Stepwise mutation of a minibinder against NfuA

Target, the Fe/S biogenesis protein NfuA from Buchnera aphidicola subsp. Cinara cedri: MIKISKKAKKYIIKLLSKQELGTNIRIFVDSPGTMYAECGMAYCDMNDIDKKNDHKFSFDFFDVYIHKLMLPFLKDSIIDLVKNDLGTKITLKAPYAKILNKSKNFSQLQNSIKNFLTTQINPKLLLHGGSVALYDITDSGVVFLKFSGGCNGCSMIDITLKKGIEKKLIKNFPEISSVEDVTHHISGKHSYY

Starting minibinder, 63 residues: MEALYRRYMRRVRRIFIFSFRSFRRRLRRLYREARRRGMSDEEFLRLIRELWRETFLNVRFRQ

This is the structural model for those sequences.
């Protein structure tokens, strides 16, 4: 749910009046769920609308488009207008932008897994010229790992080593249901390009 | 010049690749023109900032 003040709505309508007909607004989050998250707004023309993945919020004189994966990070956001000696500026308050909205425990889980990989797994892999990074974790507890290094297709991605890593992760993190290697393919990405 | 191009291209791709198709297309065209004319990094950055202002609203983010 996104709230826009009356002052901000009037200002946005003014900005849109200078744009091509049919231009609307996009709200986005860069680096969502991290301490570096930033939110912003952009003009959204018809070529940038993804009807499958975008959520549309209608305001009397314009629409706001937000990619569905960004909605948890923009929950309870407030868009307002501030006027001061330096001019007029839109403000965007997004209390959940830096919080992984699956849960607070989920963000802590991600960080704990990253730390475990860095301190308990990667030192041993480095002896073999390799490393592993957390690529993603799903709501259902599926962990996606990306393996790097290893010389010339020399497999530091031995099936036995992978099973050992999976076993250690599941042992130390009961929230994990399974571990998948995505070094060669990435799930959830659609190729519109 | 390539470093600036790659920096901004990476930034919008990181958000979501299809959400900023128009910006990426315009930045690519600007980069090709900048190379053709031998622009300085300062002039290229000025034009990137102009493209950015035409695409993105000036917004102050607060948590």
């Amino acid at each position: 749910m996104i709230k826009i003040s009356k002052k901000a709505k009037k200002y946005i309508i003014k900005l849109l009046s200078k744009q091509e007909l049919g231009t609307n607004i996009r709200i986005f989050v860069d680096s969502p769920g991290t301490m570096y998250a930033e939110c912003g707004m952009a003009y959204c023309d018809m070529n940038d609308i993804d009807k499958k993945n975008d959520h549309k919020f209608s305001f009397d004189f314009f629409d706001v488009y937000i990619h569905k994966l960004m909605l948890p990070f923009l929950k309870d956001s407030i868009i307002d207008l501030v006027k001061n000696d330096l001019g007029t500026k839109i403000t965007l308050k997004a209390p959940y932008a830096k919080i992984l909205n699956k849960s607070k425990n989920f963000s802590q889980l991600q960080n704990s897994i990253k730390n475990f990989l860095t301190t308990q797994i990667n030192p041993k892999l480095l002896l073999h010229g390799g490393s592993v990074a957390l690529y993603d974790i799903t709501d259902s507890g599926v962990v996606f790992l990306k393996f790097s290094g290893g010389c010339n297709g020399c497999s530091m991605i031995d099936i036995t080593l992978k099973k050992g890593i999976e076993k250690k992760l599941i042992k130390n993190f009961p929230e994990i249901s399974s571990v998948e290697d995505v070094t060669h393919h990435i799930s959830g990405k659609h190729s519109y390009y | 010049m390539e470093a600036l191009y790659r920096r901004y291209m990476r930034r919008v791709r990181r958000i979501f690749i299809f959400s900023f198709r128009s910006f990426r297309r315009r930045l690519r065209r600007l980069y090709r023109e900048a190379r053709r004319r031998g622009m300085s990094d300062e002039e290229f950055l000025r034009l990137i900032r102009e493209l950015w202002r035409e695409t993105f609203l000036n917004v102050r983010f607060r948590q």

All structures and effects are computed, by comparing predicted interfaces, rather than measured. The site centres on the target strands bearing R26, F28 and D30, and M41, A42 and Y43. The binder's first helix and following loop lie across target F28 and D30, while its second helix meets target D45 and D48. Its tail places L57 in a hydrophobic pocket, then pairs as a strand with target I90 to A94. Each step mutates the best design so far, called the parent.

1. The I17F/Q63I variant is predicted to be probably worse than the parent. Binder loop position 17, previously without a stable partner, now touches target H67 and L69, and the terminal I63 rests on target P95 and K98 as the glutamine does. However, binder S19 and F20 lose contact with target R26, and F20 also leaves target A42, so the new ring may disturb its neighbours. The parent is retained.

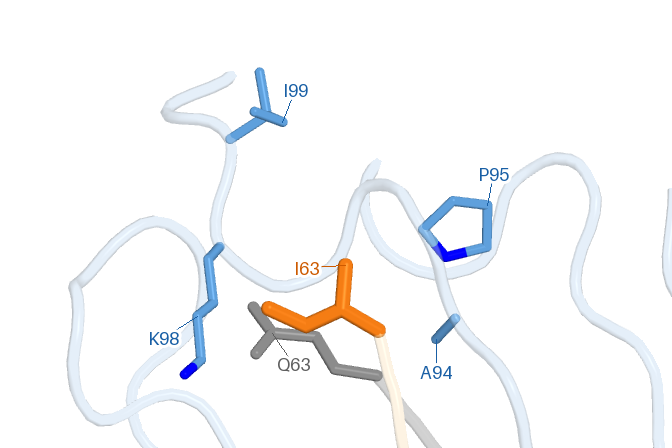
Q63I near target A94, P95, K98 and I99, with the old side chain gray, the new one orange and target residues blue. Dashes in these pictures mark polar contacts in a single prediction; the text follows the consensus of the predictions, so the two can differ.

2. Modelling S19D/R24V/F61V suggests far poorer binding. In the parent, S19 lies against target R26, R24 in the second helix has no lasting contact, and the strand residue F61 covers target E38, C39, A94 and A97. The variant cannot be placed reliably on the target. Loss of the large ring at 61 is a plausible cause, but the three mutations are not separated. None is kept.

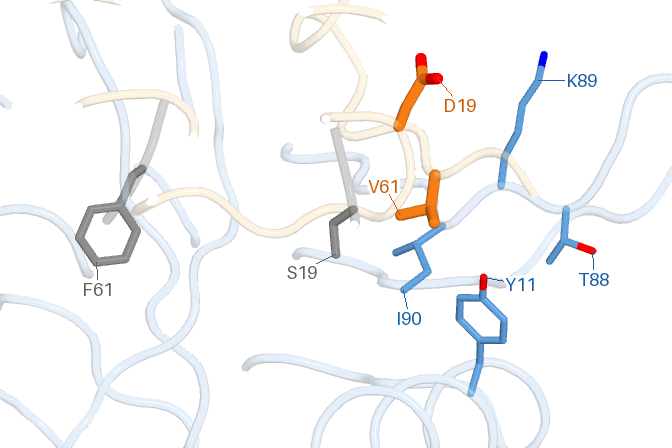
F61V and S19D with target Y11, T88, K89 and I90, the parent overlaid on the new pose.

3. Calculations indicate that I17P/Q63N is roughly neutral toward complex formation. The binder shifts, bringing P17 against target P174 and moving binder F16 from target H67 and M70 to target R26 and F28. The shorter N63 still reaches target K98 but not P95. Gains and losses may cancel, and the parent stays.

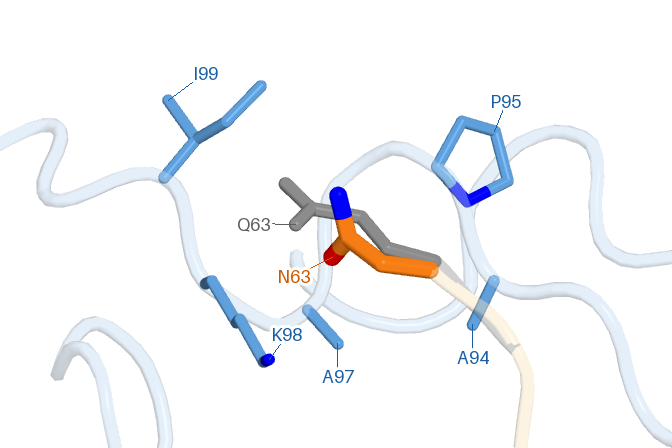
Q63N beside target A94, P95, A97, K98 and I99.

4. The binder with I15R/S19A is a predicted hit comparable to the parent. At the end of the first helix, R15 gives up packing on target F28 for a salt bridge with target D30 and a hydrogen bond to target S31. A19 preserves the contact with target R26. The pose shifts and binder F16 leaves target H67 and M70, perhaps offsetting the new charge pair. The parent is unchanged.

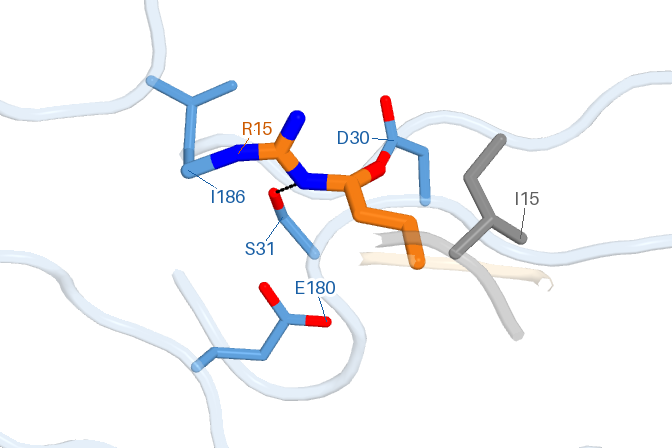
I15R with target D30, S31, E180 and I186, the parent overlaid on the new pose.

5. F16Y/T55F is expected to have little effect on binding. In a shifted pose, the loop residue Y16 exchanges target H67 for F28, keeps target M70 and hydrogen-bonds to the backbone of target V29. Position 55, in the third helix, still bonds to target Y43 through its backbone, which may explain why a much larger side chain is tolerated. Neither mutation is carried forward.

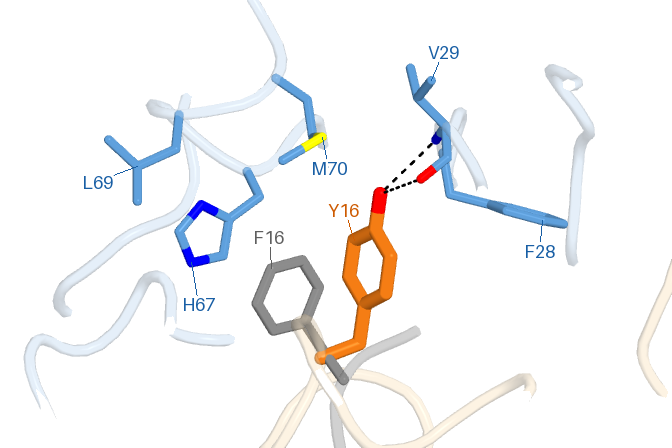
F16Y among target F28, V29, H67, L69 and M70.

6. For the R25E/F56L variant, the computed verdict is strongly detrimental. Parent F56 sits on target F28 and A42, whereas R25 in the second helix has no regular partner. No dependable pose emerges for the variant. Leucine may cover this hydrophobic surface less well, or the charge reversal may be unfavorable in a helix that approaches acidic target residues. Both are discarded.

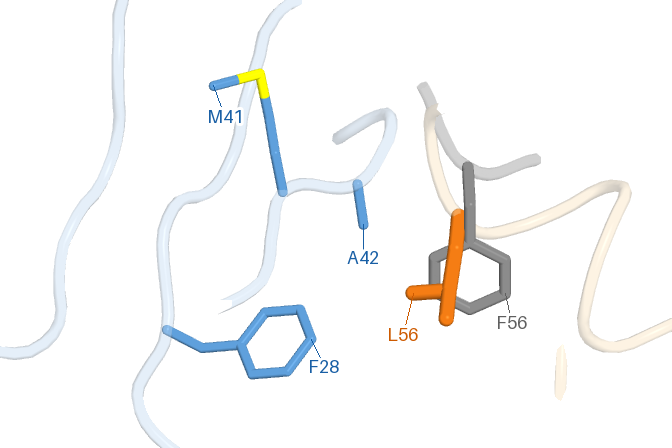
F56L beside target F28, M41 and A42.

7. Modelling S19G/L57I suggests better binding. I57 keeps the backbone hydrogen bond to target M41 and the packing against target L15, M41, A42 and Y43, though it no longer reaches target I25. G19 releases target R26, which binder F16 now touches. Glycine may let the loop settle differently, and the β-branched isoleucine may suit an extended backbone, but neither can be credited alone. This variant becomes the parent.

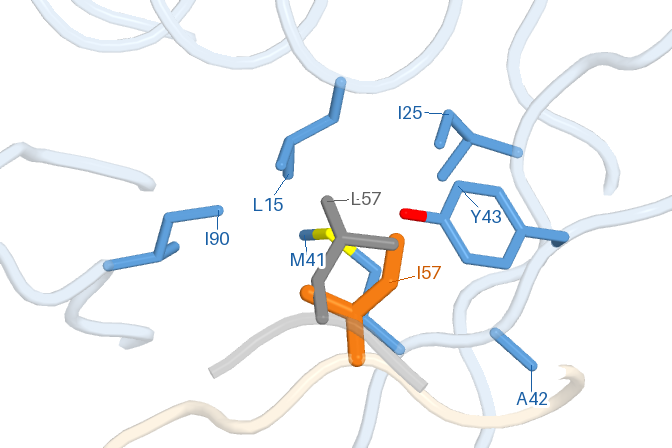
L57I among target L15, I25, M41, A42, Y43 and I90.

8. Calculations indicate that I15R/I17P/F18Y favors complex formation. As the pose shifts, R15 leaves target F28, forms a salt bridge with target D30 in place of binder R14, and makes a backbone hydrogen bond with target S31. Two previously unengaged loop positions join the interface, P17 against target P32 and Y18 against target H67, L69 and M70. Binder F16 moves onto target F28 and D30. Since I15R and I17P each appear in an earlier neutral pair, the gain may depend on Y18, the combination or the new parent. All three are carried forward.

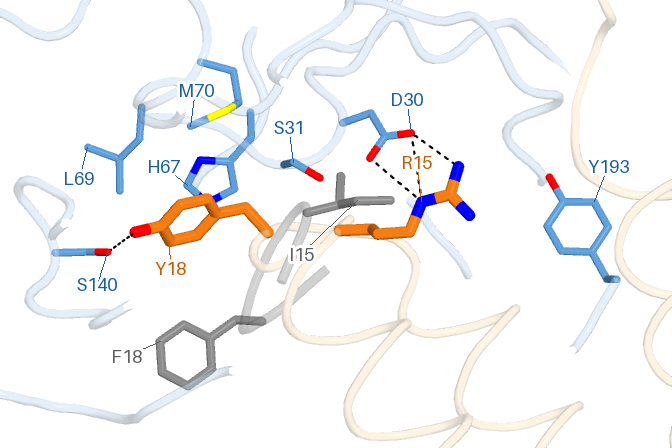
I15R and F18Y with target D30, S31, H67, L69 and M70, the parent overlaid on the new pose.

9. The binder with R13N/R26Y is predicted to be a stronger hit than the parent. Position 13, in the first helix, has no persistent target contact before or after. In the second helix, binder position 26 trades a salt bridge with target D45 for a hydrogen bond, while binder F20 loses a backbone hydrogen bond to target D48. These contacts do not explain the gain. The variant is the new parent.

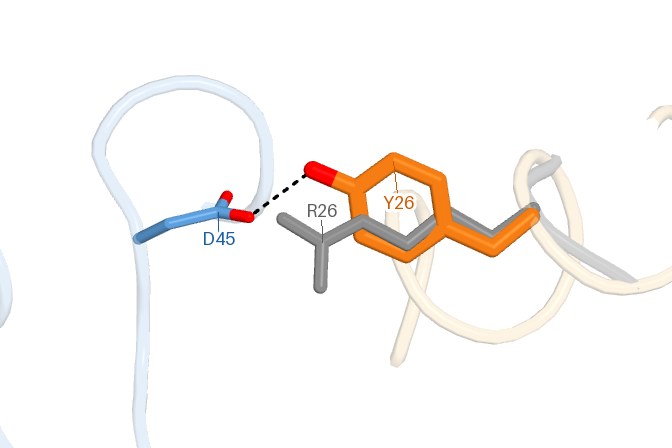
Binder R26Y with target D45, the parent overlaid on the new pose.

10. I57F/Q63Y is expected to weaken binding greatly. Parent I57 fits against target M41, A42 and Y43, while Q63 touches target P95 and K98 and hydrogen-bonds to the P95 backbone. The variant's placement is too uncertain to assign contacts. A pocket that accepts leucine and isoleucine may be too tight for phenylalanine, although the terminal tyrosine could also contribute. The parent is retained.

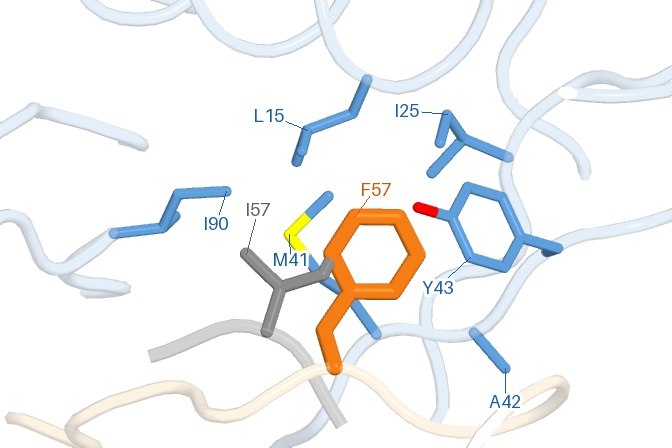
I57F with target L15, I25, M41, A42, Y43 and I90.

11. The computed verdict on R6W/Y18N/R21Y is strongly detrimental. N18 hydrogen-bonds to target H67 but lacks the ring's packing on target H67, L69 and M70. Y21, in the second helix, keeps a backbone bond to target D48 but loses the salt bridge with target D50. The binder shifts, and W6 in the first helix meets target P123 and K124. These new contacts apparently fail to replace the lost packing and charge pairing, and the parent stays.

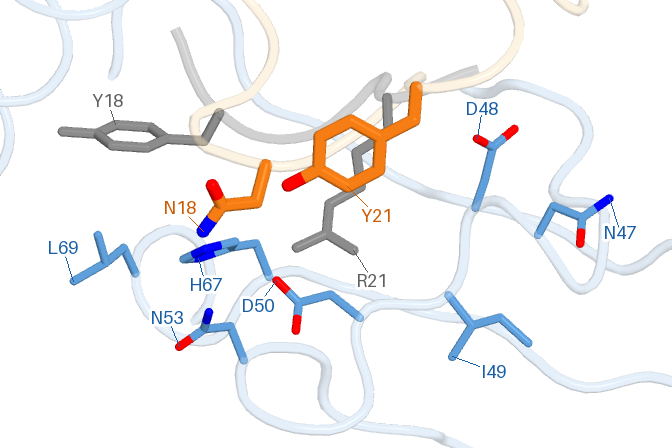
R21Y and Y18N with target N47, D48, D50, H67 and L69.

12. Modelling R15Y/R62W suggests much poorer binding. Y15 still touches target D30, but without the salt bridge or the backbone bond to target S31, and binder F16, P17 and F20 lose target D30, P32 and F28, respectively. W62 keeps the strand's backbone bonds to target L92 and A94 and adds packing on target T91 and K93. The contacts point to position 15 as the likelier cause. Neither mutation is kept.

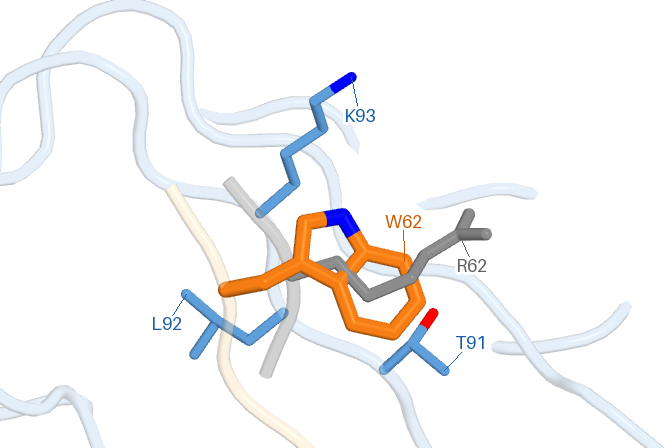
R62W beside target T91, L92 and K93.

13. Calculations indicate that R60P/R62L strongly disfavors complex formation. In the parent, these strand residues pair through their backbones with target I90, L92 and A94. In the shifted variant neither holds a target contact, and binder V59 and F61 lose target I90 and E38, respectively. Proline lacks an amide hydrogen and fits poorly in a paired strand, so it probably breaks the pairing, though R62L is not tested alone. The parent is unchanged.

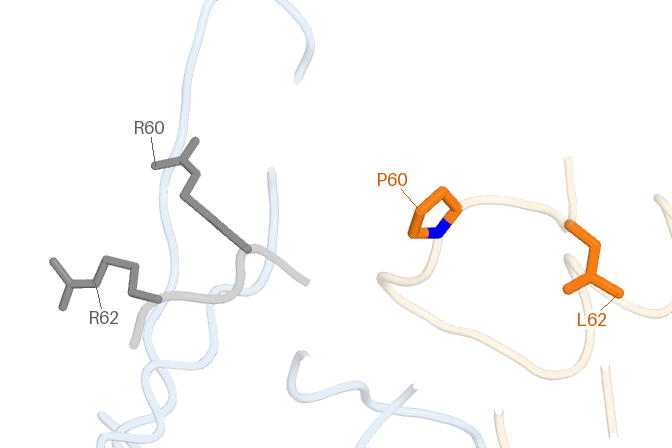
R60P and R62L, with the parent overlaid on the new pose.

14. The binder with Y18F/Y26R is predicted to be comparable to the parent. F18 keeps target H67, L69 and M70 and also reaches target T118, P123 and L126, while binder R26 restores the salt bridge with target D45. Unless the two effects cancel, the hydroxyl at 18 is dispensable and either polar contact serves at 26. The parent is retained.

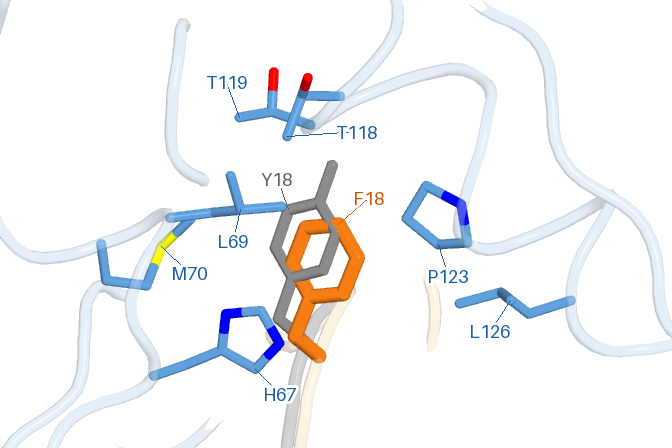
Y18F among target H67, L69, M70, T118, P123 and L126.

15. R15Q/S22R is expected to weaken binding sharply. Q15 stays against target D30 but cannot form a salt bridge, and binder F16, P17 and F20 lose the same contacts as in step 12. In the second helix, R22 gains a salt bridge with target D45 but forfeits the serine's hydrogen bonds to target D48. The recurring losses suggest that R15 helps position the loop, although S22R may share responsibility. Both are discarded.

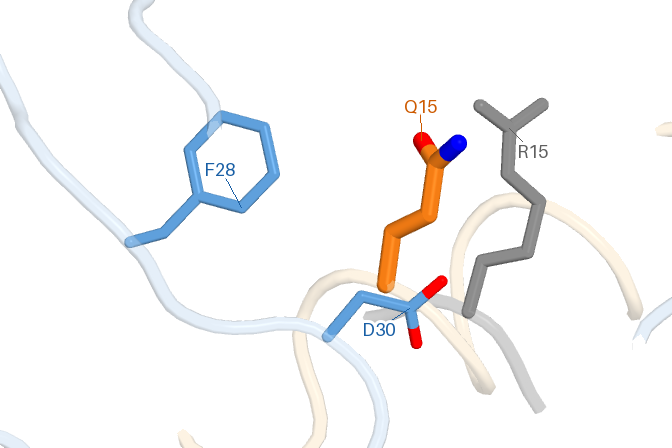
R15Q with target F28 and D30, the parent overlaid on the new pose.

The best design is that of step 9, which carries R13N/I15R/I17P/F18Y/S19G/R26Y/L57I. It is predicted to bind far better than the start, and its interface is modelled with confidence.

Final sequence: MEALYRRYMRRVNRRFPYGFRSFRRYLRRLYREARRRGMSDEEFLRLIRELWRETFINVRFRQ

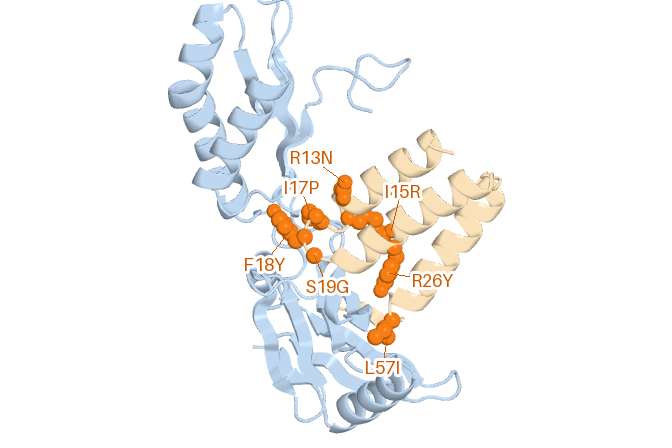
The final complex, with the target pale blue, the binder pale orange and side chains that differ from the start as orange spheres.

Because every step combines mutations, the preferences at single positions are inferences. The predictions favor a binder whose strand at 60 to 62 pairs with target I90, L92 and A94, supported by an aliphatic side chain at 57 against target M41, A42 and Y43. They favor aromatic rings at 16, 20 and 56 around target F28, at 18 on target H67, L69 and M70, and at 61 on target E38, C39 and A97. The loop accommodates proline at 17 and glycine at 19. The target's acidic residues are matched by arginine at binder position 15 for D30, arginine at 21 for D50, a small hydrogen-bonding residue at 22 for D45 and D48, and tyrosine or arginine at 26 for D45.

The predictions disfavor variants that put proline in the strand, place a ring at 57, remove the rings at 18, 56 or 61, or replace the arginines at 15 and 21 once their salt bridges are established. New contacts outside the site do not appear to compensate for losses within it.